Recognition of a Thermococcus LSM protein by a nanobody

A binder that covers exposed β-strands must bury their greasy side chains while finding partners for the charges beside them. The LSM domain-containing protein from Thermococcus posed this problem, with isoleucines and valines lying among arginines, lysines and glutamates.

Target sequence: MGLIQFRRLWGEKVIVERKNRDVVVGTLSGEDGMFIYLENGQLIRENQTIEVPTAIISKKSISMLRVAKNDS

Starting nanobody: QVQLVESGGGLVQPGGSLRLSCAASGSSTDFMPWGWYRQAPGEQRESVASMLLSGSTSYADSVKGRFTISRDNAKNTVALQMNSLKPEDTAVYYCHASDLGVKKAEDYWGQGTQVTVSS

Co-folded model of the target and the binder:
């Protein structure tokens, strides 16, 4: 996971599941070798949603990342 | 809007089984996390079982090995199979989901279904 690149997803709203079971949703604004950066994020833990204007997520902590589907 | 409806609660003897079901309706298909919670009288609501978008599951220690969460994407439902029920499992059980497909993620709760384990 730490060497995976997500460049073609930059600008997309993504859903990130972390190994600790946190879920972070936000716009993927960039990355480096170790981290991805989300803007306008939300951290979802159990039954809580926490606003995270800028989320810095270690690539090693990611268990799943996908593009969010369109809203209806 | 998303609406969650639980069913399958009832009265059962110790050692018995029940299967709870939660049906989701609405226009979004990105529901995460799917979870079951319970609340006994005078207690805080507690997490029982959860399932992430990836299908990864987690269980409270008190129910591990006895309860199983599952999802049926074709029916847009999540279920909780409860085996070897004990009196301490008596509670109102709630279905919870987050709709992640909307501009801002939103949490949804069902109205709850009563489970009573008593001889």
């Amino acid at each position: 996971m730490g060497l995976i690149q997500f460049r073609r997803l930059w600008g997309e709203k993504v859903i990130v599941e972390r190994k600790n079971r946190d879920v972070v949703v936000g716009t993927l604004s960039g990355e480096d070798g170790m981290f991805i950066y989300l803007e306008n994020g939300q951290l979802i833990r159990e039954n809580q949603t926490i606003e995270v204007p800028t989320a810095i997520i270690s690539k090693k902590s990611i268990s799943m990342l996908r593009v969010a589907k369109n809203d209806s | 809007q998303v609406q969650l409806v639980e069913s399958g609660g009832g009265l059962v003897q110790p050692g018995g089984s029940l299967r709870l079901s939660c049906a989701a309706s609405g226009s979004s298909t990105d529901f995460m996390p799917w979870g079951w919670y319970r609340q006994a009288p005078g207690e805080q609501r507690e997490s029982v079982a959860s399932m992430l978008l990836s299908g990864s599951t987690s269980y409270a220690d008190s129910v591990k090995g006895r309860f199983t969460i599952s999802r049926d994407n074709a029916k847009n439902t999540v279920a909780l199979q409860m085996n070897s029920l004990k009196p301490e499992d008596t509670a109102v059980y709630y279905c919870h989901a987050s709709d992640l497909g909307v501009k801002k993620a939103e949490d949804y709760w069902g109205q709850g279904t009563q489970v009573t384990v008593s001889s």

Every structure and change in binding described here came from computer prediction, and none was measured. Residues are numbered sequentially along each chain, without an antibody numbering scheme. Each candidate was made by mutating the running best, initially the starting nanobody, and compared with it.

The first candidate, M32I, changed a CDR1 methionine that grazed the target's Glu17. The predicted effect was negative. No reliable binding pose emerged, and so faint an original contact did not explain the loss.

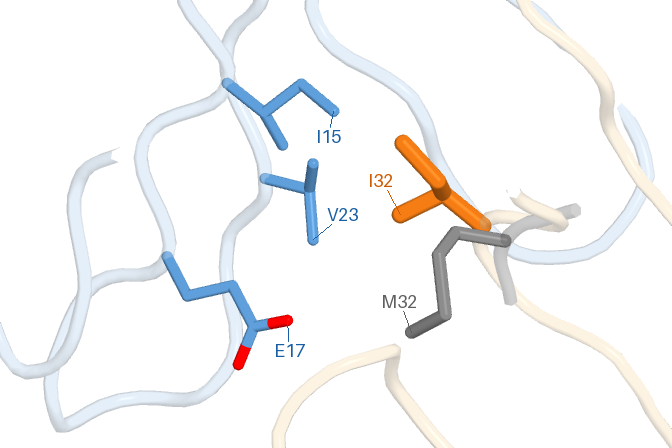
M32I near the target's Ile15, Glu17 and Val23, with the old side chain gray, the new one orange and target residues blue. Each close-up shows one of several predicted models, with close polar atoms joined by dashes; the text follows the consensus of the predictions, so the two can differ.

T57D placed an acid in CDR2, where Thr57 had only brushed the target's Arg21. It was predicted to destabilize the complex severely and left the pose uncertain. A nearby opposite charge was evidently no guarantee of a useful pairing.

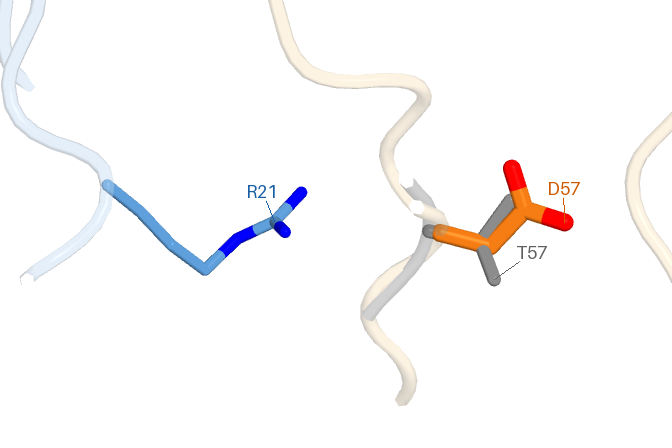
T57D laid onto the earlier pose, beside the target's Arg21.

P33R replaced a CDR1 proline in marginal contact with the target's Ile44 and Glu46. The predicted effect was positive, and this became the running best. Arg33 lay against Glu46, while the neighboring Met32 settled onto the target's Ile15, Val25 and Ile44, although CDR3 lost its backbone hydrogen bonds to Lys13. The arginine probably suited the acidic loop, and removing proline may have freed CDR1 to reach the hydrophobic patch.

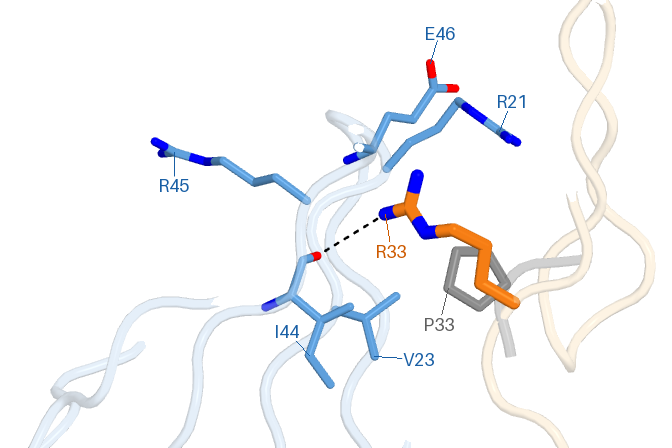
P33R with the target's Arg21, Val23, Ile44, Arg45 and Glu46.

M32W enlarged the methionine that now covered the target's Ile15, Val23, Val25 and Ile44. A strongly negative effect was predicted, with no dependable pose. The rigid indole was probably too bulky for the space.

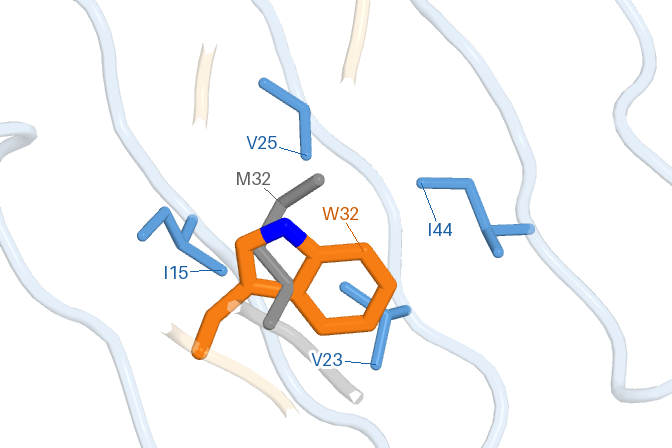
M32W among the target's Ile15, Val23, Val25 and Ile44.

In CDR2, Leu52 rested on the target's Glu17, Arg21 and Val23. The mutation L52P was predicted to destabilize the complex greatly, and the nanobody could not be placed with confidence. Proline presumably lacked leucine's reach and may have distorted the loop.

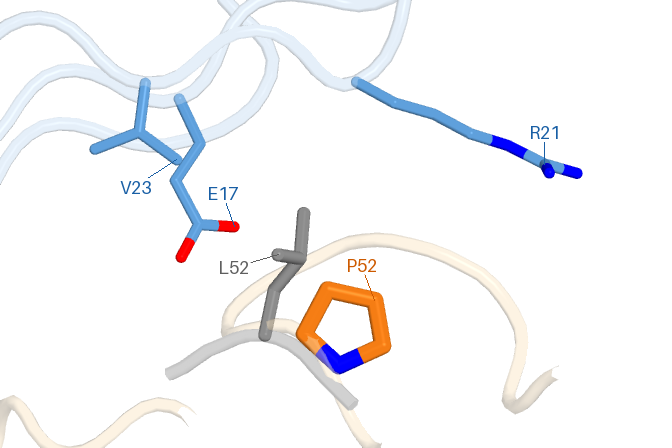
L52P facing the target's Glu17, Arg21 and Val23.

A105V altered a CDR3 alanine that touched the target's Ile44 and made a backbone hydrogen bond to Gln42. Predicted to stabilize the complex, it was carried forward. Val105 kept both interactions and also packed against Gln42, so its two extra methyl groups probably filled unused space. Contacts with the target's Ala68 and Lys69 lapsed elsewhere.

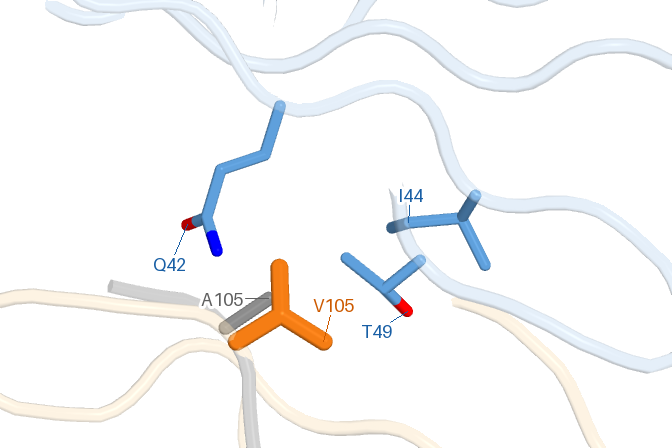
A105V beside the target's Gln42, Ile44 and Thr49.

L52T put a short, polar residue in place of the leucine lying across the target's Glu17, Arg21 and Val23. The predicted effect was sharply negative, with no trustworthy pose. Threonine probably supplied too little hydrocarbon to cover that surface.

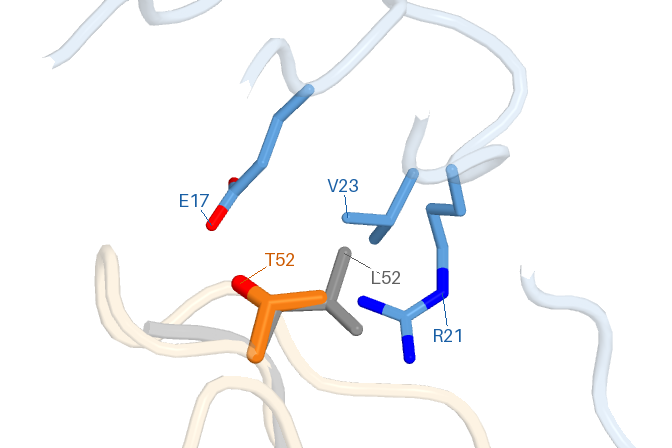
L52T laid onto the earlier pose, with the target's Glu17, Arg21 and Val23.

L52F offered the same three target residues an aromatic ring instead of leucine. This was predicted to destabilize the complex heavily, again without a settled pose. Since smaller and larger replacements had both fared badly, leucine's shape seemed to matter as well as its hydrophobicity.

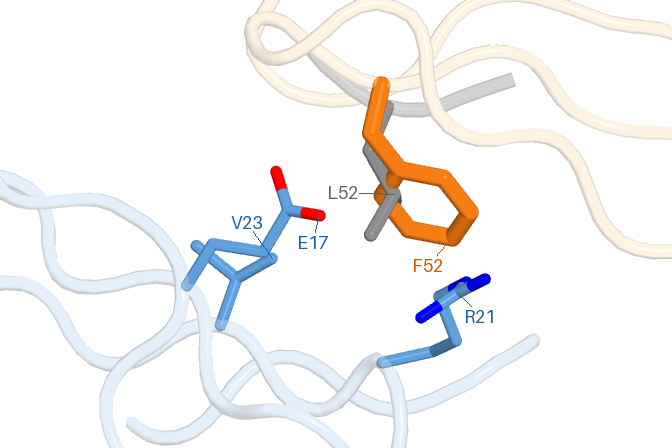
L52F against the target's Glu17, Arg21 and Val23.

V102W changed a CDR3 valine that skimmed the target's Lys13 and Asp71. The predicted effect was neutral, and valine stayed. Trp102 merely grazed Lys13 and Ser72, suggesting that it found little to bury itself against.

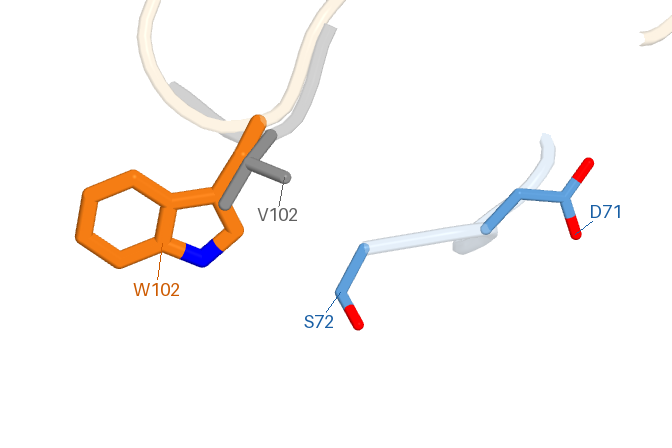
V102W near the target's Asp71 and Ser72.

Another candidate combined L52T with V105Y, replacing both the leucine on the target's Glu17, Arg21 and Val23 and the valine on Gln42 and Ile44. The pair had a strongly negative predicted effect and gave no credible pose. L52T had done likewise alone, so the tyrosine could not be judged.

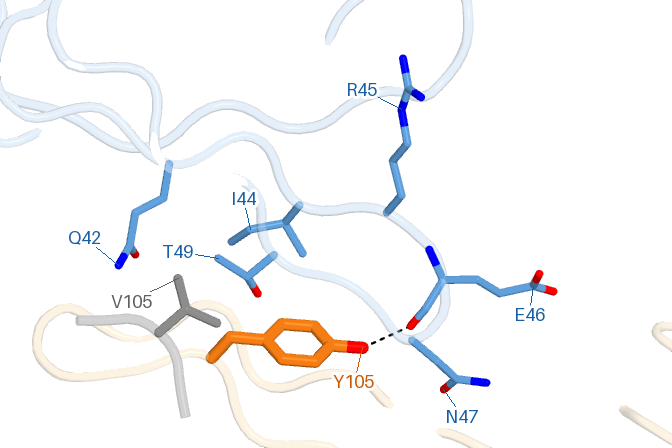
V105Y with the target's Gln42, Ile44, Arg45, Glu46, Asn47 and Thr49.

K104L removed a CDR3 lysine that scarcely touched the target's Gln42. It was predicted to destabilize the complex, even though Leu104 packed against that glutamine. The lost charge may have mattered, since Lys104 had formed a salt bridge with the target's Glu51 in the starting model.

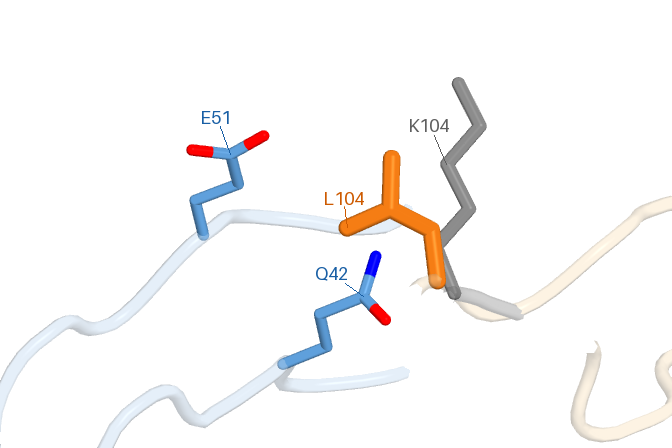
K104L near the target's Gln42 and Glu51.

S56W replaced a CDR2 serine that hydrogen-bonded to the target's Arg21 through both backbone and side chain. The predicted effect was negative and large. Trp56 lay against the arginine but made neither bond, and the nanobody's Ser50 also lost its bond to Arg21. Packing and a new bond from Ser58 apparently could not replace that polar network.

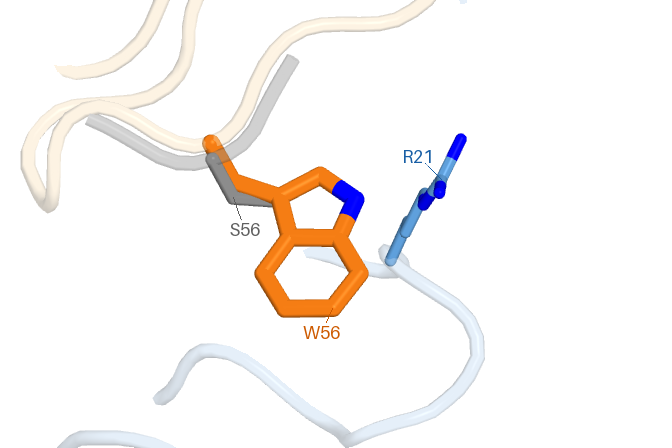
S56W beside the target's Arg21.

L53H and S56Q came together in CDR2. Leu53 had touched the target's Arg66 and bonded through its backbone to Glu17, while Ser56 had held Arg21. The pair was predicted to destabilize the complex. His53 preserved leucine's contacts, but Gln56 turned to the target's Ser63, and Ser50 and Ser58 let go of Arg21 as Thr57 gained a backbone bond to it. The disturbed network was a plausible cause, though neither mutation was isolated.

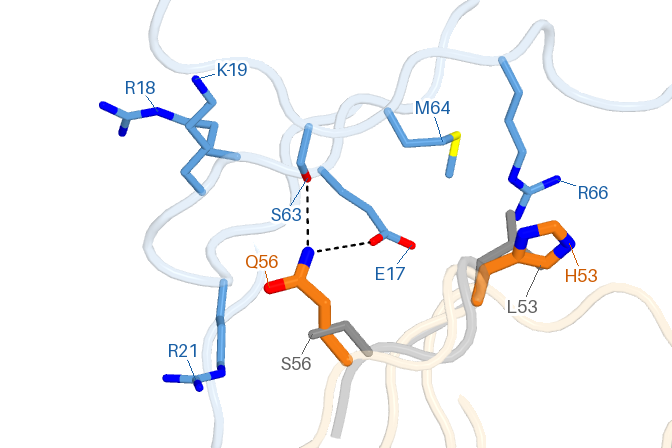
L53H and S56Q with the target's Glu17, Arg18, Lys19, Arg21, Ser63, Met64 and Arg66.

D30E lengthened a CDR1 aspartate that by now barely reached the target's Arg66. The predicted effect was positive, making this the running best. Glu30 formed a salt bridge with Arg66, packed against the target's Lys69 and hydrogen-bonded to its backbone. One extra methylene apparently restored contacts that aspartate had made in the starting model.

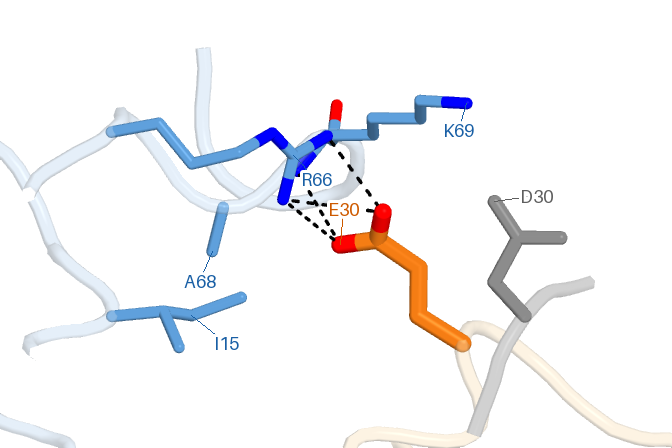
D30E, with the old binder laid onto the new pose, near the target's Ile15, Arg66, Ala68 and Lys69.

The next candidate paired M32I with the CDR2 mutation S58T. Met32 had covered the target's Ile15, Val23, Val25 and Ile44, and Ser58 had rested on Arg21. Together they were predicted to stabilize the complex, and both were kept. Ile32 sat on Ile15 and Ile44, Thr58 stayed on Arg21, and the nanobody's His96 gained a hydrogen bond to the target's Asn47 backbone. Isoleucine had been unfavorable earlier, so any benefit probably depended on context, perhaps the repositioning of CDR1 after P33R.

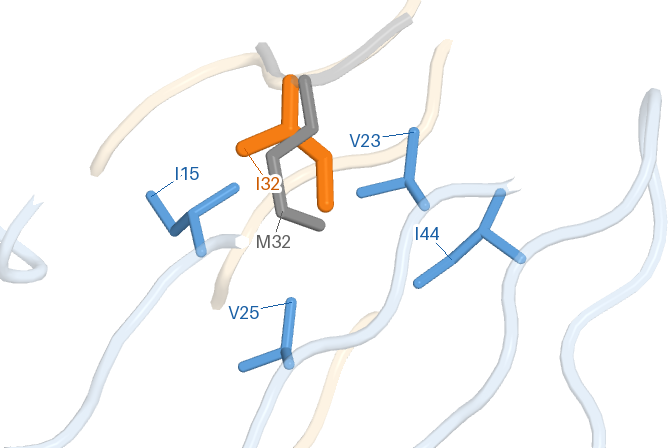
M32I among the target's Ile15, Val23, Val25 and Ile44.

D107R reversed the charge of a CDR3 aspartate hydrogen-bonded to the target's Thr49. The predicted effect was negative. Arg107 kept that bond and added others to the target's Arg45 and Gln48 backbones. However, the nanobody's Arg33 lost its salt bridge and hydrogen bond to Glu46 and lay near the like charge of Arg21, which may have outweighed the local gains.

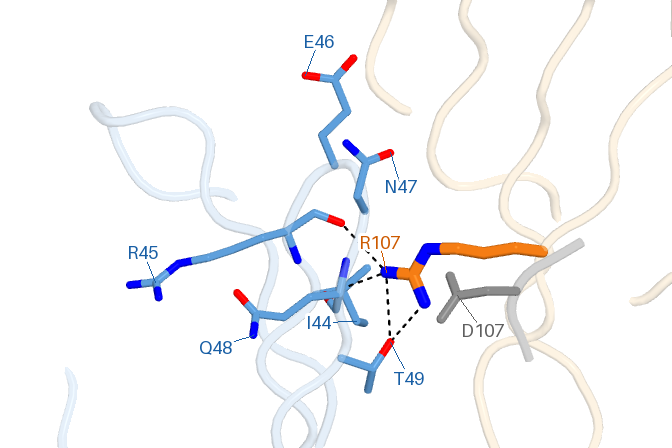
D107R with the target's Ile44, Arg45, Glu46, Asn47, Gln48 and Thr49.

R33S shortened the arginine that engaged the target's Glu46 through packing, a salt bridge and a hydrogen bond to its backbone. The change was predicted to destabilize the complex. Ser33 hardly reached Glu46, and His96 lost its bond to Asn47. Arginine's own side chain therefore seemed to contribute, beyond the removal of proline.

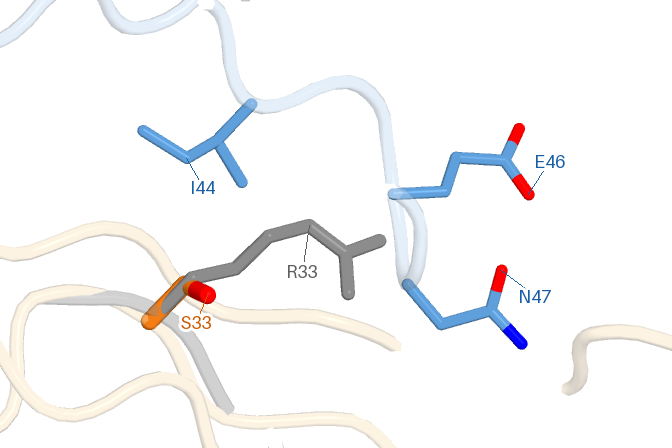
R33S near the target's Ile44, Glu46 and Asn47.

T58S returned serine to a position where threonine leaned on the target's Arg21. The predicted effect was negligible, so threonine remained. Ser58 made the same contact, while the interactions around the target's Glu46 rearranged and Arg33 lost its salt bridge. This reversion suggested that M32I had supplied most of the pair's earlier gain.

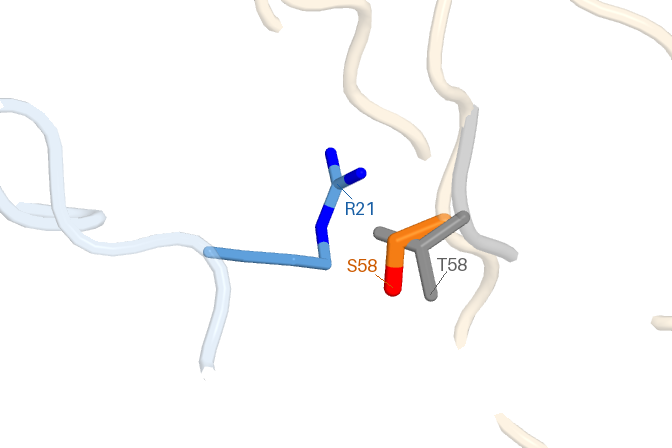
T58S beside the target's Arg21.

V102L extended the CDR3 valine that lightly touched the target's Lys13. Predicted stability was essentially unchanged, and the mutation was not retained. Leu102 only brushed Lys13 and Asp71, consistent with a position at the rim of the interface.

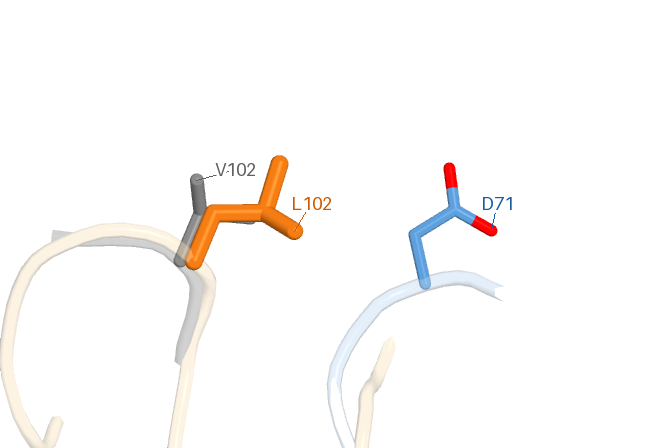
V102L near the target's Asp71.

The best design overall carried D30E, M32I, P33R, S58T and A105V. It had a confidently modelled interface and was predicted to bind far better than the starting nanobody.

Final nanobody: QVQLVESGGGLVQPGGSLRLSCAASGSSTEFIRWGWYRQAPGEQRESVASMLLSGSTTYADSVKGRFTISRDNAKNTVALQMNSLKPEDTAVYYCHASDLGVKKVEDYWGQGTQVTVSS

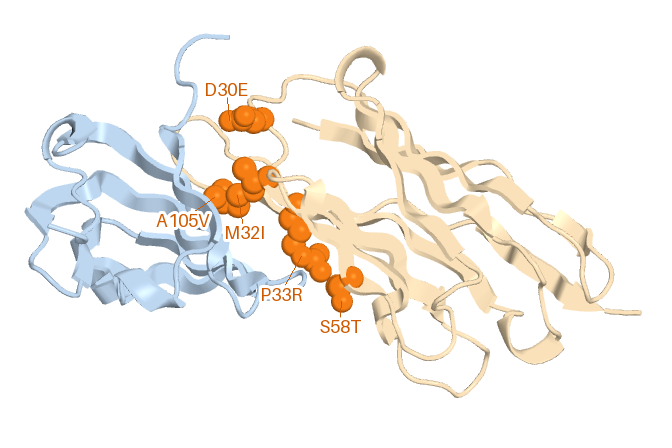
The final complex, with the target pale blue, the nanobody pale orange and the side chains that differ from the start as orange spheres.

For this target, the predictions favored closely fitted aliphatic side chains over the hydrophobic strands: Ile32 on the target's Ile15 and Ile44, once Arg33 was present; Val105 on Gln42 and Ile44; and Leu52 across Glu17, Arg21 and Val23. Around them, they favored polar groups of the right length, with Glu30 reaching the target's Arg66, Arg33 engaging Glu46, and a small hydrogen-bonding serine at position 56 holding Arg21. Lys104 and Asp107 were preferred to the replacements tried, whereas positions 58 and 102 tolerated their substitutions.

The predictions disfavored large aromatic side chains at nanobody positions 32, 52 and 56, proline or threonine at 52, and aspartate at 57. They also argued against new contacts gained at the expense of the existing polar networks around the target's Arg21 and Glu46.